# Reading an antibody interface on TnpV

The target was the TnpV protein from Selenomonas, or possibly one domain of it. Its binding site lay mostly on helices and mixed tyrosines and aliphatic side chains with charged residues, many of them acidic.

Target sequence: MTEEEILHSHFGEWGSMRRDYLRRTQPEEWARMVREGIAEQYLRDYDDVVYDQFVQMTEEACRRDGVTEELKKRDVMKWIRAYNSVLAEVREILRYEVMPPIEEASM

Starting antibody Fv: VH: QVQLVQSGAEVKKPGASVKVSCKASGYKFLAYPMHWVRQAPGQGLEWMGWIYPGEGKTNFAQIFQGRVTLTRDTSISTAYMDLNRLKSDDTAVYYCARGPPPFVIRSRGNMQVWGAGTTVTVSS VL: DIQMTQSPSSLSASVGDRVTITCQASQDIRKYLNWYQQQPGKAPKLLIYDATTLQTGVPSRFSGSGSGTDFTFTISSLQPEDIGTYYCQQKYSGLTFGGGTKLEIK

Structure prediction before any mutation:
Amino acid sequence: MTEEEILHSHFGEWGSMRRDYLRRTQPEEWARMVREGIAEQYLRDYDDVVYDQFVQMTEEACRRDGVTEELKKRDVMKWIRAYNSVLAEVREILRYEVMPPIEEASM
Amino acid sequence: QVQLVQSGAEVKKPGASVKVSCKASGYKFLAYPMHWVRQAPGQGLEWMGWIYPGEGKTNFAQIFQGRVTLTRDTSISTAYMDLNRLKSDDTAVYYCARGPPPFVIRSRGNMQVWGAGTTVTVSS
Amino acid sequence: DIQMTQSPSSLSASVGDRVTITCQASQDIRKYLNWYQQQPGKAPKLLIYDATTLQTGVPSRFSGSGSGTDFTFTISSLQPEDIGTYYCQQKYSGLTFGGGTKLEIK
């Protein structure tokens, strides 16, 4: 894909986030990935990998916090609030990892 | 299943170079860091460096800076470690090891999947 | 560079014994420490990451504790298959392995 096509494509929540981050913070690496023709595949693979971790972390946090099918049946509103809290927590962690501060990324 | 298959044993003379390969399968090669670690006979583990195959970014232990090159061929999911100006104390088993997914910066050093190792012997 | 001092360099214990290995960092590395096992003739295997967290599939007899500069690895009840060399590894700044602890079964 050309860079123009990549910029106007959707690579999922995490892949699209990573694309924008790399373009902003690592333009030389981004340019090489586009020139080598691997940028699209990288972003799709990146999103797949982060999404799988998002699912796993969400499942673990639900077990930790008692967000279960039993709670859902007993009190669906409490379940919804707890589940949304888990999603927000997991997304916050992963957002930081996908788009780390520049000083952390350069380690 | 995730696998890292390394190239076969090498015998080299001092001053030569060696290139060890590590073919990955069963996971998204571009999205995971790859480490190289060596172990001299009867000695401990020594980290050499890492490469991110997608971004192409590398980092090396200071003692190897200038002697080691880490590359990859993305079309065959294979990472390479080149070590030049070989000395007899470079005799070791060389391992490739895959790190965690890219979203855990402080866990980059978690070497979760290891190759079986490649013995490199440097004899004068 | 962050240096890792591992103790003891070797030890011998009986099946069923509690085994303790320590690792000291030259500076505060918070929780950023891993433990690896290397059985004879095999590649190393990650057992514990972030000082205390068991890697998936690792038996619960293995545990880790500590933070900052002082870290402890424990096998609660030694099994015959636990023979090998154990390494700590910091991942706070660069990557550095400890010198290893060779564990033998009496």
């Amino acid at each position: 894909m050309t860079e123009e096509e990549i910029l106007h494509s959707h690579f999922g929540e995490w892949g699209s986030m990573r694309r924008d981050y790399l373009r902003r913070t690592q333009p030389e690496e981004w340019a090489r990935m586009v020139r080598e023709g691997i940028a699209e595949q990288y972003l799709r693979d990146y999103d797949d990998v982060v999404y799988d971790q998002f699912v796993q972390m969400t499942e673990e946090a639900c077990r930790r916090d008692g967000v279960t099918e039993e709670l859902k049946k007993r009190d669906v509103m409490k379940w919804i609030r707890a589940y949304n809290s888990v999603l927000a927590e997991v997304r916050e962690i992963l957002r930081y990892e996908v788009m780390p501060p520049i000083e952390e990324a350069s380690m | 299943q995730v696998q890292l298959v390394q190239s076969g044993a090498e015998v080299k003379k001092p001053g030569a170079s060696v290139k060890v390969s590590c073919k990955a399968s069963g996971y998204k090669f571009l999205a995971y860091p790859m480490h190289w670690v060596r172990q001299a006979p009867g000695q401990g583990l020594e980290w050499m460096g890492w490469i991110y195959p997608g971004e192409g970014k590398t980092n090396f232990a200071q003692i190897f800076q200038g002697r080691v090159t880490l590359t990859r061929d993305t079309s065959i999911s294979t990472a390479y470690m080149d070590l030049n100006r070989l000395k007899s104390d470079d005799t070791a088993v060389y391992y490739c090891a895959r790190g965690p997914p890219p979203f855990v910066i402080r866990s980059r050093g978690n070497m979760q999947v290891w190759g079986a190792g490649t013995t490199v012997t440097v004899s004068s | 560079d962050i240096q890792m001092t591992q103790s003891p360099s070797s030890l011998s214990a009986s099946v069923g014994d509690r085994v303790t290995i320590t690792c000291q960092a030259s500076q505060d590395i918070r929780k950023y420490l891993n433990w690896y096992q290397q059985q004879p003739g095999k590649a190393p295997k990650l057992l514990i990451y972030d000082a205390t967290t068991l890697q998936t599939g690792v038996p619960s007899r293995f545990s880790g504790s500590g933070s900052g500069t002082d870290f402890t690895f424990t096998i609660s009840s030694l099994q015959p298959e636990d023979i090998g060399t154990y390494y700590c590894q910091q991942k706070y700044s660069g990557l550095t392995f400890g010198g290893g602890t060779k564990l033998e079964i009496k």

However plausible they seem, the structures and binding effects described here were all computed, and none was measured. Residues are numbered sequentially along each chain, not by an antibody scheme. Each round made substitutions in the parent, meaning the best design up to that point, and was judged against it.

## CDR-H2 and the target's Arg18

Round 1 combined VH E55Y and N59K, and the pair was predicted to be very damaging. In the parent, VH Glu55 formed a salt bridge with target Arg18, a hydrogen bond with target Tyr42 and a backbone hydrogen bond with target Arg32. Tyrosine gave these up and lay against target Glu29 and Met33 instead. VH position 59 only grazed the target as either asparagine or lysine.

Elsewhere, VH Lys28 gained a salt bridge with target Asp48, while VH Pro101 left target Val49. Losing a well-paired carboxylate was the likeliest cause of the decline, although neither substitution was tested alone.

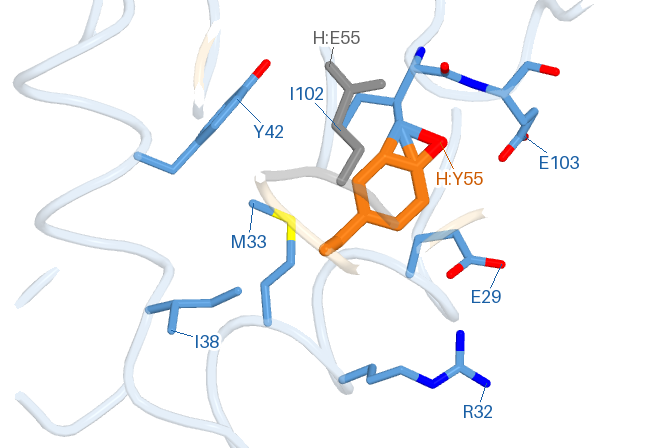
VH E55Y, with the old side chain in gray, the new one in orange, and target residues including Glu29, Arg32, Met33 and Tyr42 in blue. Each close-up shows one of several predicted models, with close polar atoms joined by dashes; the discussion ignores those that don't recur across predictions.

## The nonpolar contacts of CDR-H1 and CDR-H3

With VH L30V and F103S, the design in round 2 was expected to be a far weaker binder. The parent's VH Leu30, in CDR-H1, rested against target Gln41 and Tyr42. Its VH Phe103, in CDR-H3, sat among target Val50, Gln53, Leu94 and Glu97. Both replacements removed nonpolar surface, which may have loosened both loops, but the variant could not be placed reliably on the target.

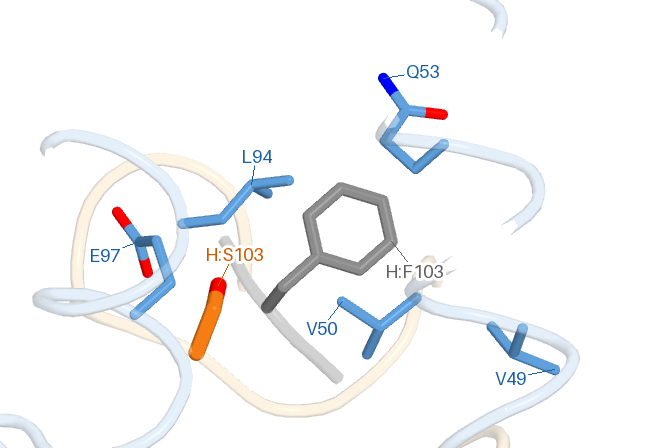
VH F103S near target Val50, Gln53, Leu94 and Glu97, with the variant overlaid on the parent's pose.

Round 3 tried VH L30F and I105L, which together were expected to hurt greatly. VH Ile105 had lain against target Pro100 while its backbone hydrogen-bonded to target Glu97. Both positions stayed hydrophobic, so a poor fit of shape was one possibility. No dependable model of the complex emerged to confirm it.

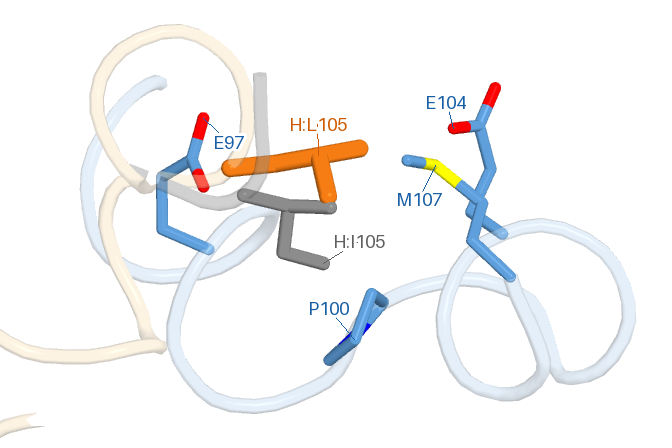
VH I105L superimposed on the parent's pose, beside target Glu97, Pro100, Glu104 and Met107.

In round 4, the variant carrying VH G54N and F103L was predicted to bind much worse. VH Gly54, in CDR-H2, had been just within reach of target Met33, Ile38 and Tyr42, where an added side chain might crowd the interface. Leucine at VH position 103 kept the nonpolar character but lacked the broad face of the ring. With the new binding geometry uncertain, either change could have been responsible.

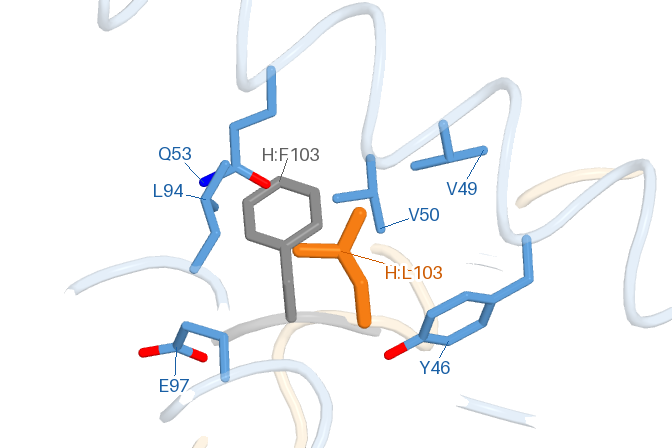
VH F103L among target Tyr46, Val49, Val50, Gln53, Leu94 and Glu97.

VH L30T and P102A, in round 5, were predicted to be severely damaging. Threonine put a shorter, partly polar side chain where leucine had met target Tyr42. Alanine removed the proline ring that had leaned on target Tyr46. Lost packing was a reasonable guess, but the variant's own contacts could not be established.

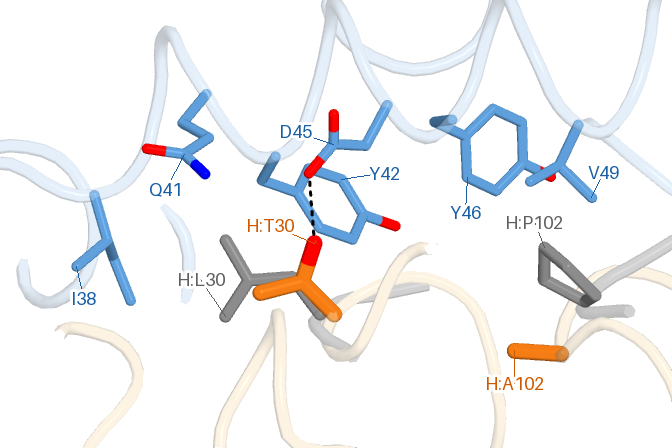
VH L30T and P102A with target Ile38, Gln41, Tyr42, Asp45, Tyr46 and Val49.

Round 6 paired VH L30G with I105F, and a much weaker binder was expected. Glycine left no side chain to meet target Gln41 and Tyr42, while phenylalanine needed more room than isoleucine near target Pro100. The modelling did not settle on a trustworthy arrangement, so both the gap and the crowding remained conjecture.

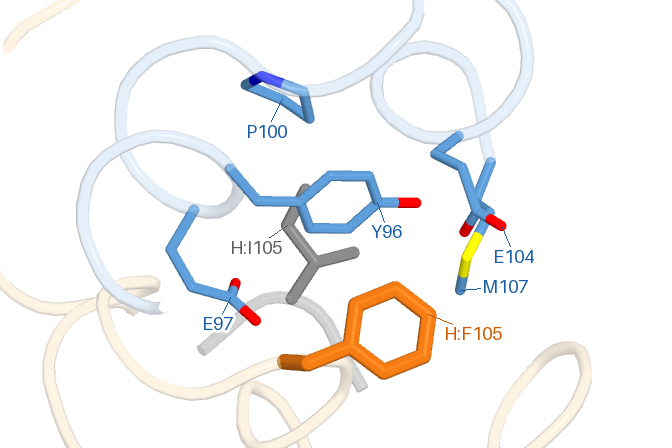
VH I105F overlaid on the parent's pose, near target Tyr96, Glu97, Pro100 and Glu104.

For round 7, VH L30Y and I105T gave a design predicted to bind far worse. This time the side chain near target Tyr42 grew, and the one near target Pro100 became smaller and more polar. Again no reliable complex was obtained, so new contacts could not explain the result.

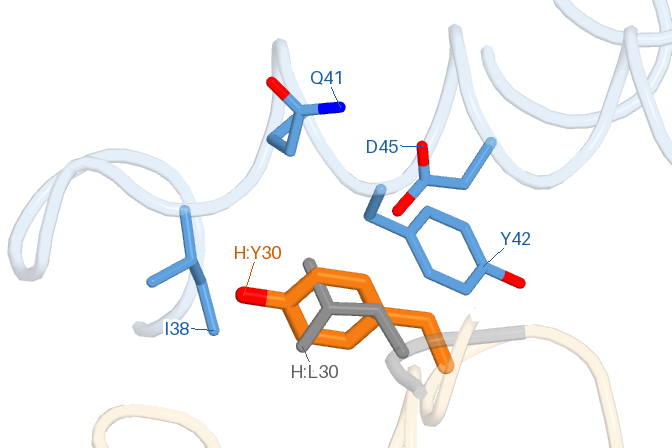
VH L30Y beside target Ile38, Gln41, Tyr42 and Asp45.

Round 8 introduced VH L30E and Y32R, a combination expected to hurt badly. Glutamate brought negative charge into the neighbourhood of target Asp45, and arginine replaced a ring that had covered target Val49. Charged groups are costly to strip of water, which may have mattered here, though the variant's placement was unresolved.

By now, small, aromatic, polar and acidic replacements of VH Leu30 had all accompanied large predicted losses. That suggested a preference for leucine, but each had come with a second substitution.

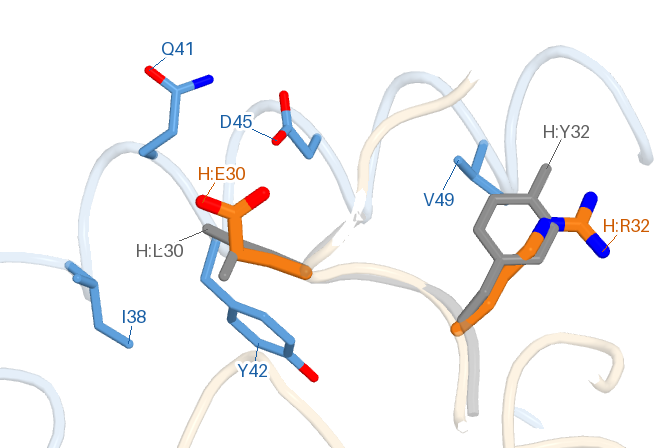
VH L30E and Y32R superimposed on the parent's pose, with target Gln41, Tyr42, Asp45 and Val49.

## The target's C-terminal edge

In round 9, VH R106N with VL Y92H was predicted to bind worse. VH Arg106, in CDR-H3, had formed a salt bridge with target Glu104, whereas VL Tyr92, in CDR-L3, had only brushed target Met107. Neither replacement kept a consistent contact. The lost charge pair seemed the more probable cause, and the starting design remained the parent.

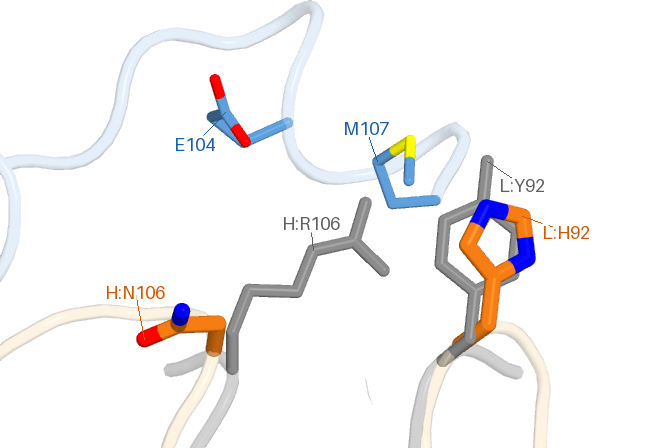
VH R106N and VL Y92H with target Glu104 and Met107.

## The VH loops along the helical face

Round 10 brought VH A31L and G56L, which were predicted to be advantageous. VH Ala31, in CDR-H1, had scarcely reached the target, but leucine settled against target Tyr42, Asp45, Tyr46 and Val49, which line one face of a helix. In CDR-H2, VH Leu56 lay along target Arg32, which glycine had only approached. VH Leu30 also picked up target Ile38, while VH Tyr32 lost its contact with target Val49.

Both leucines plausibly filled unused space, since tyrosine rings and the stem of an arginine offer nonpolar surface. Their shares could not be separated, and both passed into the new parent.

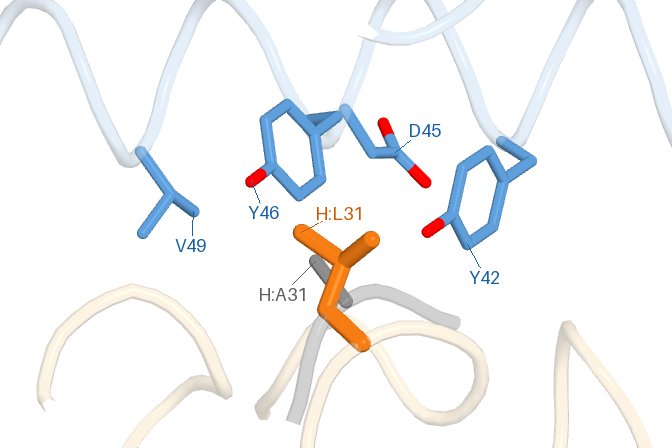
VH A31L with target Tyr42, Asp45, Tyr46 and Val49.

VH I105N, alone in round 11, was predicted to be tolerated, with binding about unchanged. Asparagine lost the contact with target Pro100 but kept the backbone hydrogen bond to target Glu97, and VH Pro101 slipped away from target Val49. The isoleucine side chain therefore seemed dispensable in this parent. That cast further suspicion on the VH Leu30 substitutions in rounds 3, 6 and 7. Asparagine was not carried forward.

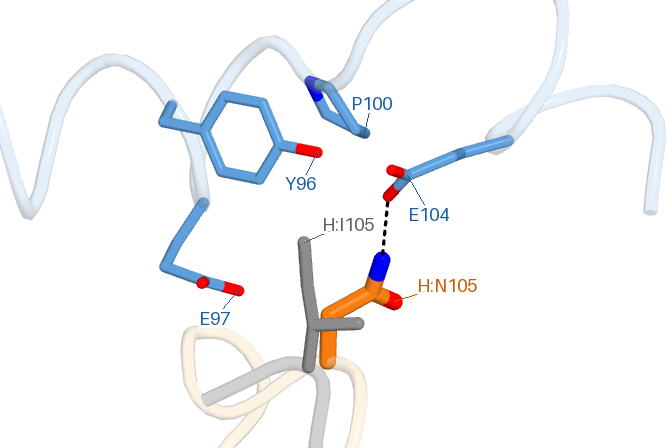
VH I105N near target Tyr96, Glu97, Pro100 and Glu104.

Round 12 joined VH L31F to N59K and was expected to yield a far weaker binder. A rigid phenyl ring may not have fitted where leucine lay between target Tyr42 and Val49. However, VH Asn59, at the fringe of target Ser106 and Met107, had also become lysine in round 1, so that substitution could have contributed to both losses. The variant had no credible bound model to help decide, and the parent was kept.

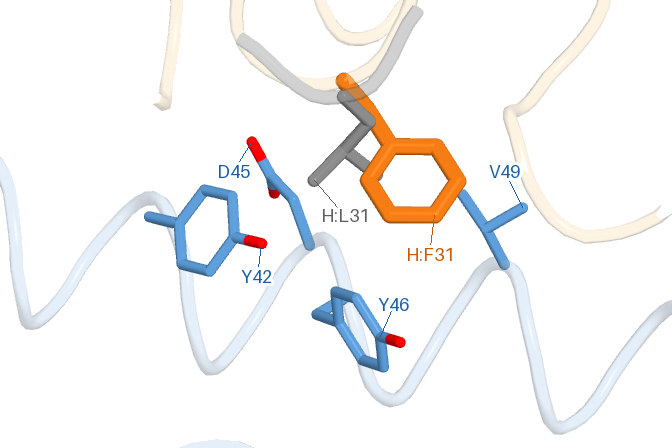
VH L31F beside target Tyr42, Asp45, Tyr46 and Val49.

## CDR-H3 and the target's Glu97

In round 13, VH P101L and V104S were expected to help. VH Pro101 had rested on target Val49, whereas leucine made only a glancing contact with target Gln53. At VH position 104, valine and serine alike just skimmed target Glu97. Farther off, VH Glu55 gained contact with target Glu29.

These contacts did little to explain the gain. Removing a proline may have let the loop adjust, and a hydroxyl may have suited the acidic neighbour. Both substitutions were retained.

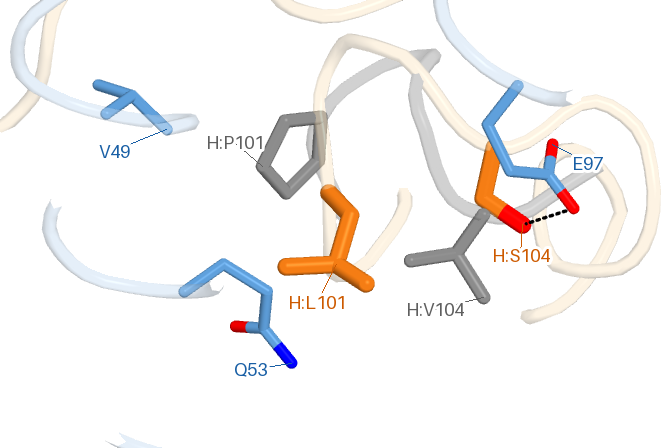
VH P101L and V104S with target Val49, Gln53 and Glu97.

Round 14 made the single substitution VH P102G, and the design was predicted to bind better. The proline had by then come to lie on target Val49, while glycine only lightly touched target Glu97. The larger changes were elsewhere. VH Phe103 left target Val50 and Gln53, and VH Thr74 left target Ile38. Meanwhile, VH Trp50 met target Ser106 and Met107, and VH Lys57 formed a salt bridge with target Glu29.

Glycine permits backbone angles that proline and alanine disfavor, so it probably let the loops reseat. Alanine had fared poorly here in round 5, but in a different parent and alongside VH L30T. The glycine variant became the parent.

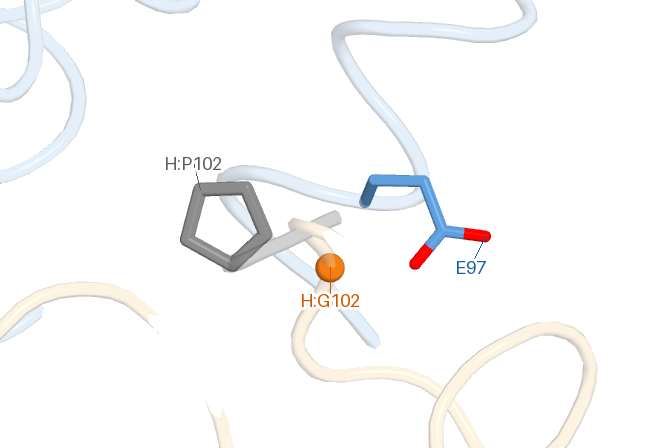
VH P102G near target Glu97, with the earlier binder overlaid on the new pose.

## CDR-H2 and the target's Arg32

VH L56R, in round 15, was predicted to be damaging. Arginine still lay against target Arg32, as leucine had, but it brought like charges close together. Since the packing persisted, repulsion was the natural explanation. Leucine stayed.

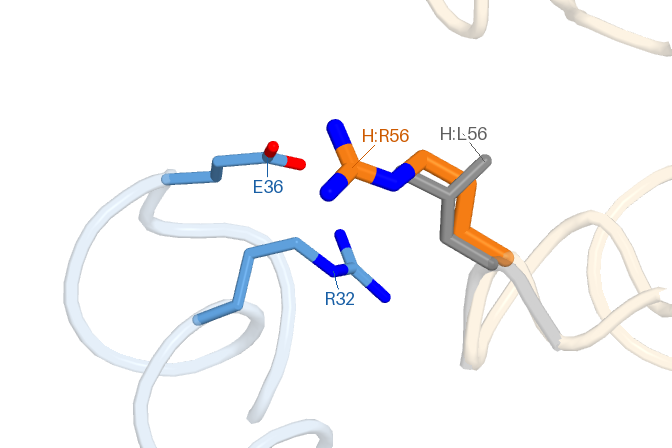
VH L56R with target Arg32 and Glu36.

## The whole interface

The best design came from round 14 and carried VH A31L, G56L, P101L, P102G and V104S, with VL unchanged. It was expected to be a far stronger binder than the starting Fv, and its interface was modelled with confidence.

Final design: VH: QVQLVQSGAEVKKPGASVKVSCKASGYKFLLYPMHWVRQAPGQGLEWMGWIYPGELKTNFAQIFQGRVTLTRDTSISTAYMDLNRLKSDDTAVYYCARGPLGFSIRSRGNMQVWGAGTTVTVSS VL: DIQMTQSPSSLSASVGDRVTITCQASQDIRKYLNWYQQQPGKAPKLLIYDATTLQTGVPSRFSGSGSGTDFTFTISSLQPEDIGTYYCQQKYSGLTFGGGTKLEIK

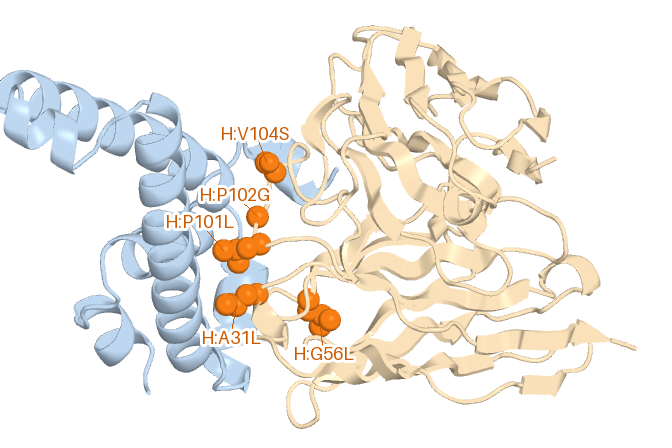
The final complex, with the target in pale blue, the binder in pale orange and the side chains that differ from the start as orange spheres.

The predictions favored an interface carried by VH, with medium-sized aliphatic side chains on the target's helices. VH Leu30 lay on target Ile38, VH Leu31 on the face from target Tyr42 to Val49, VH Leu56 on target Arg32, and VH Leu101 on target Tyr46, Val49 and Val50. Complementary charges surrounded this packing: VH Lys28, Glu55, Lys57 and the framework residue Arg72 paired with target Asp45, Arg18, Glu29 and Glu36, respectively.

In CDR-H3, the favored design had a flexible glycine at VH position 102, followed by an aromatic ring and a small polar side chain. VH Phe103 ended up against target Arg18, Tyr46 and Pro100, and its backbone joined VH Ser104 and Ser107 in hydrogen bonding to target Glu97. VH position 105 appeared less demanding.

The predictions argued most directly against positive charge at VH position 56. On the weaker evidence of paired substitutions, they also discouraged replacing VH Leu30, Glu55, Phe103 or Arg106, and placing phenylalanine at VH position 31 or lysine at VH position 59.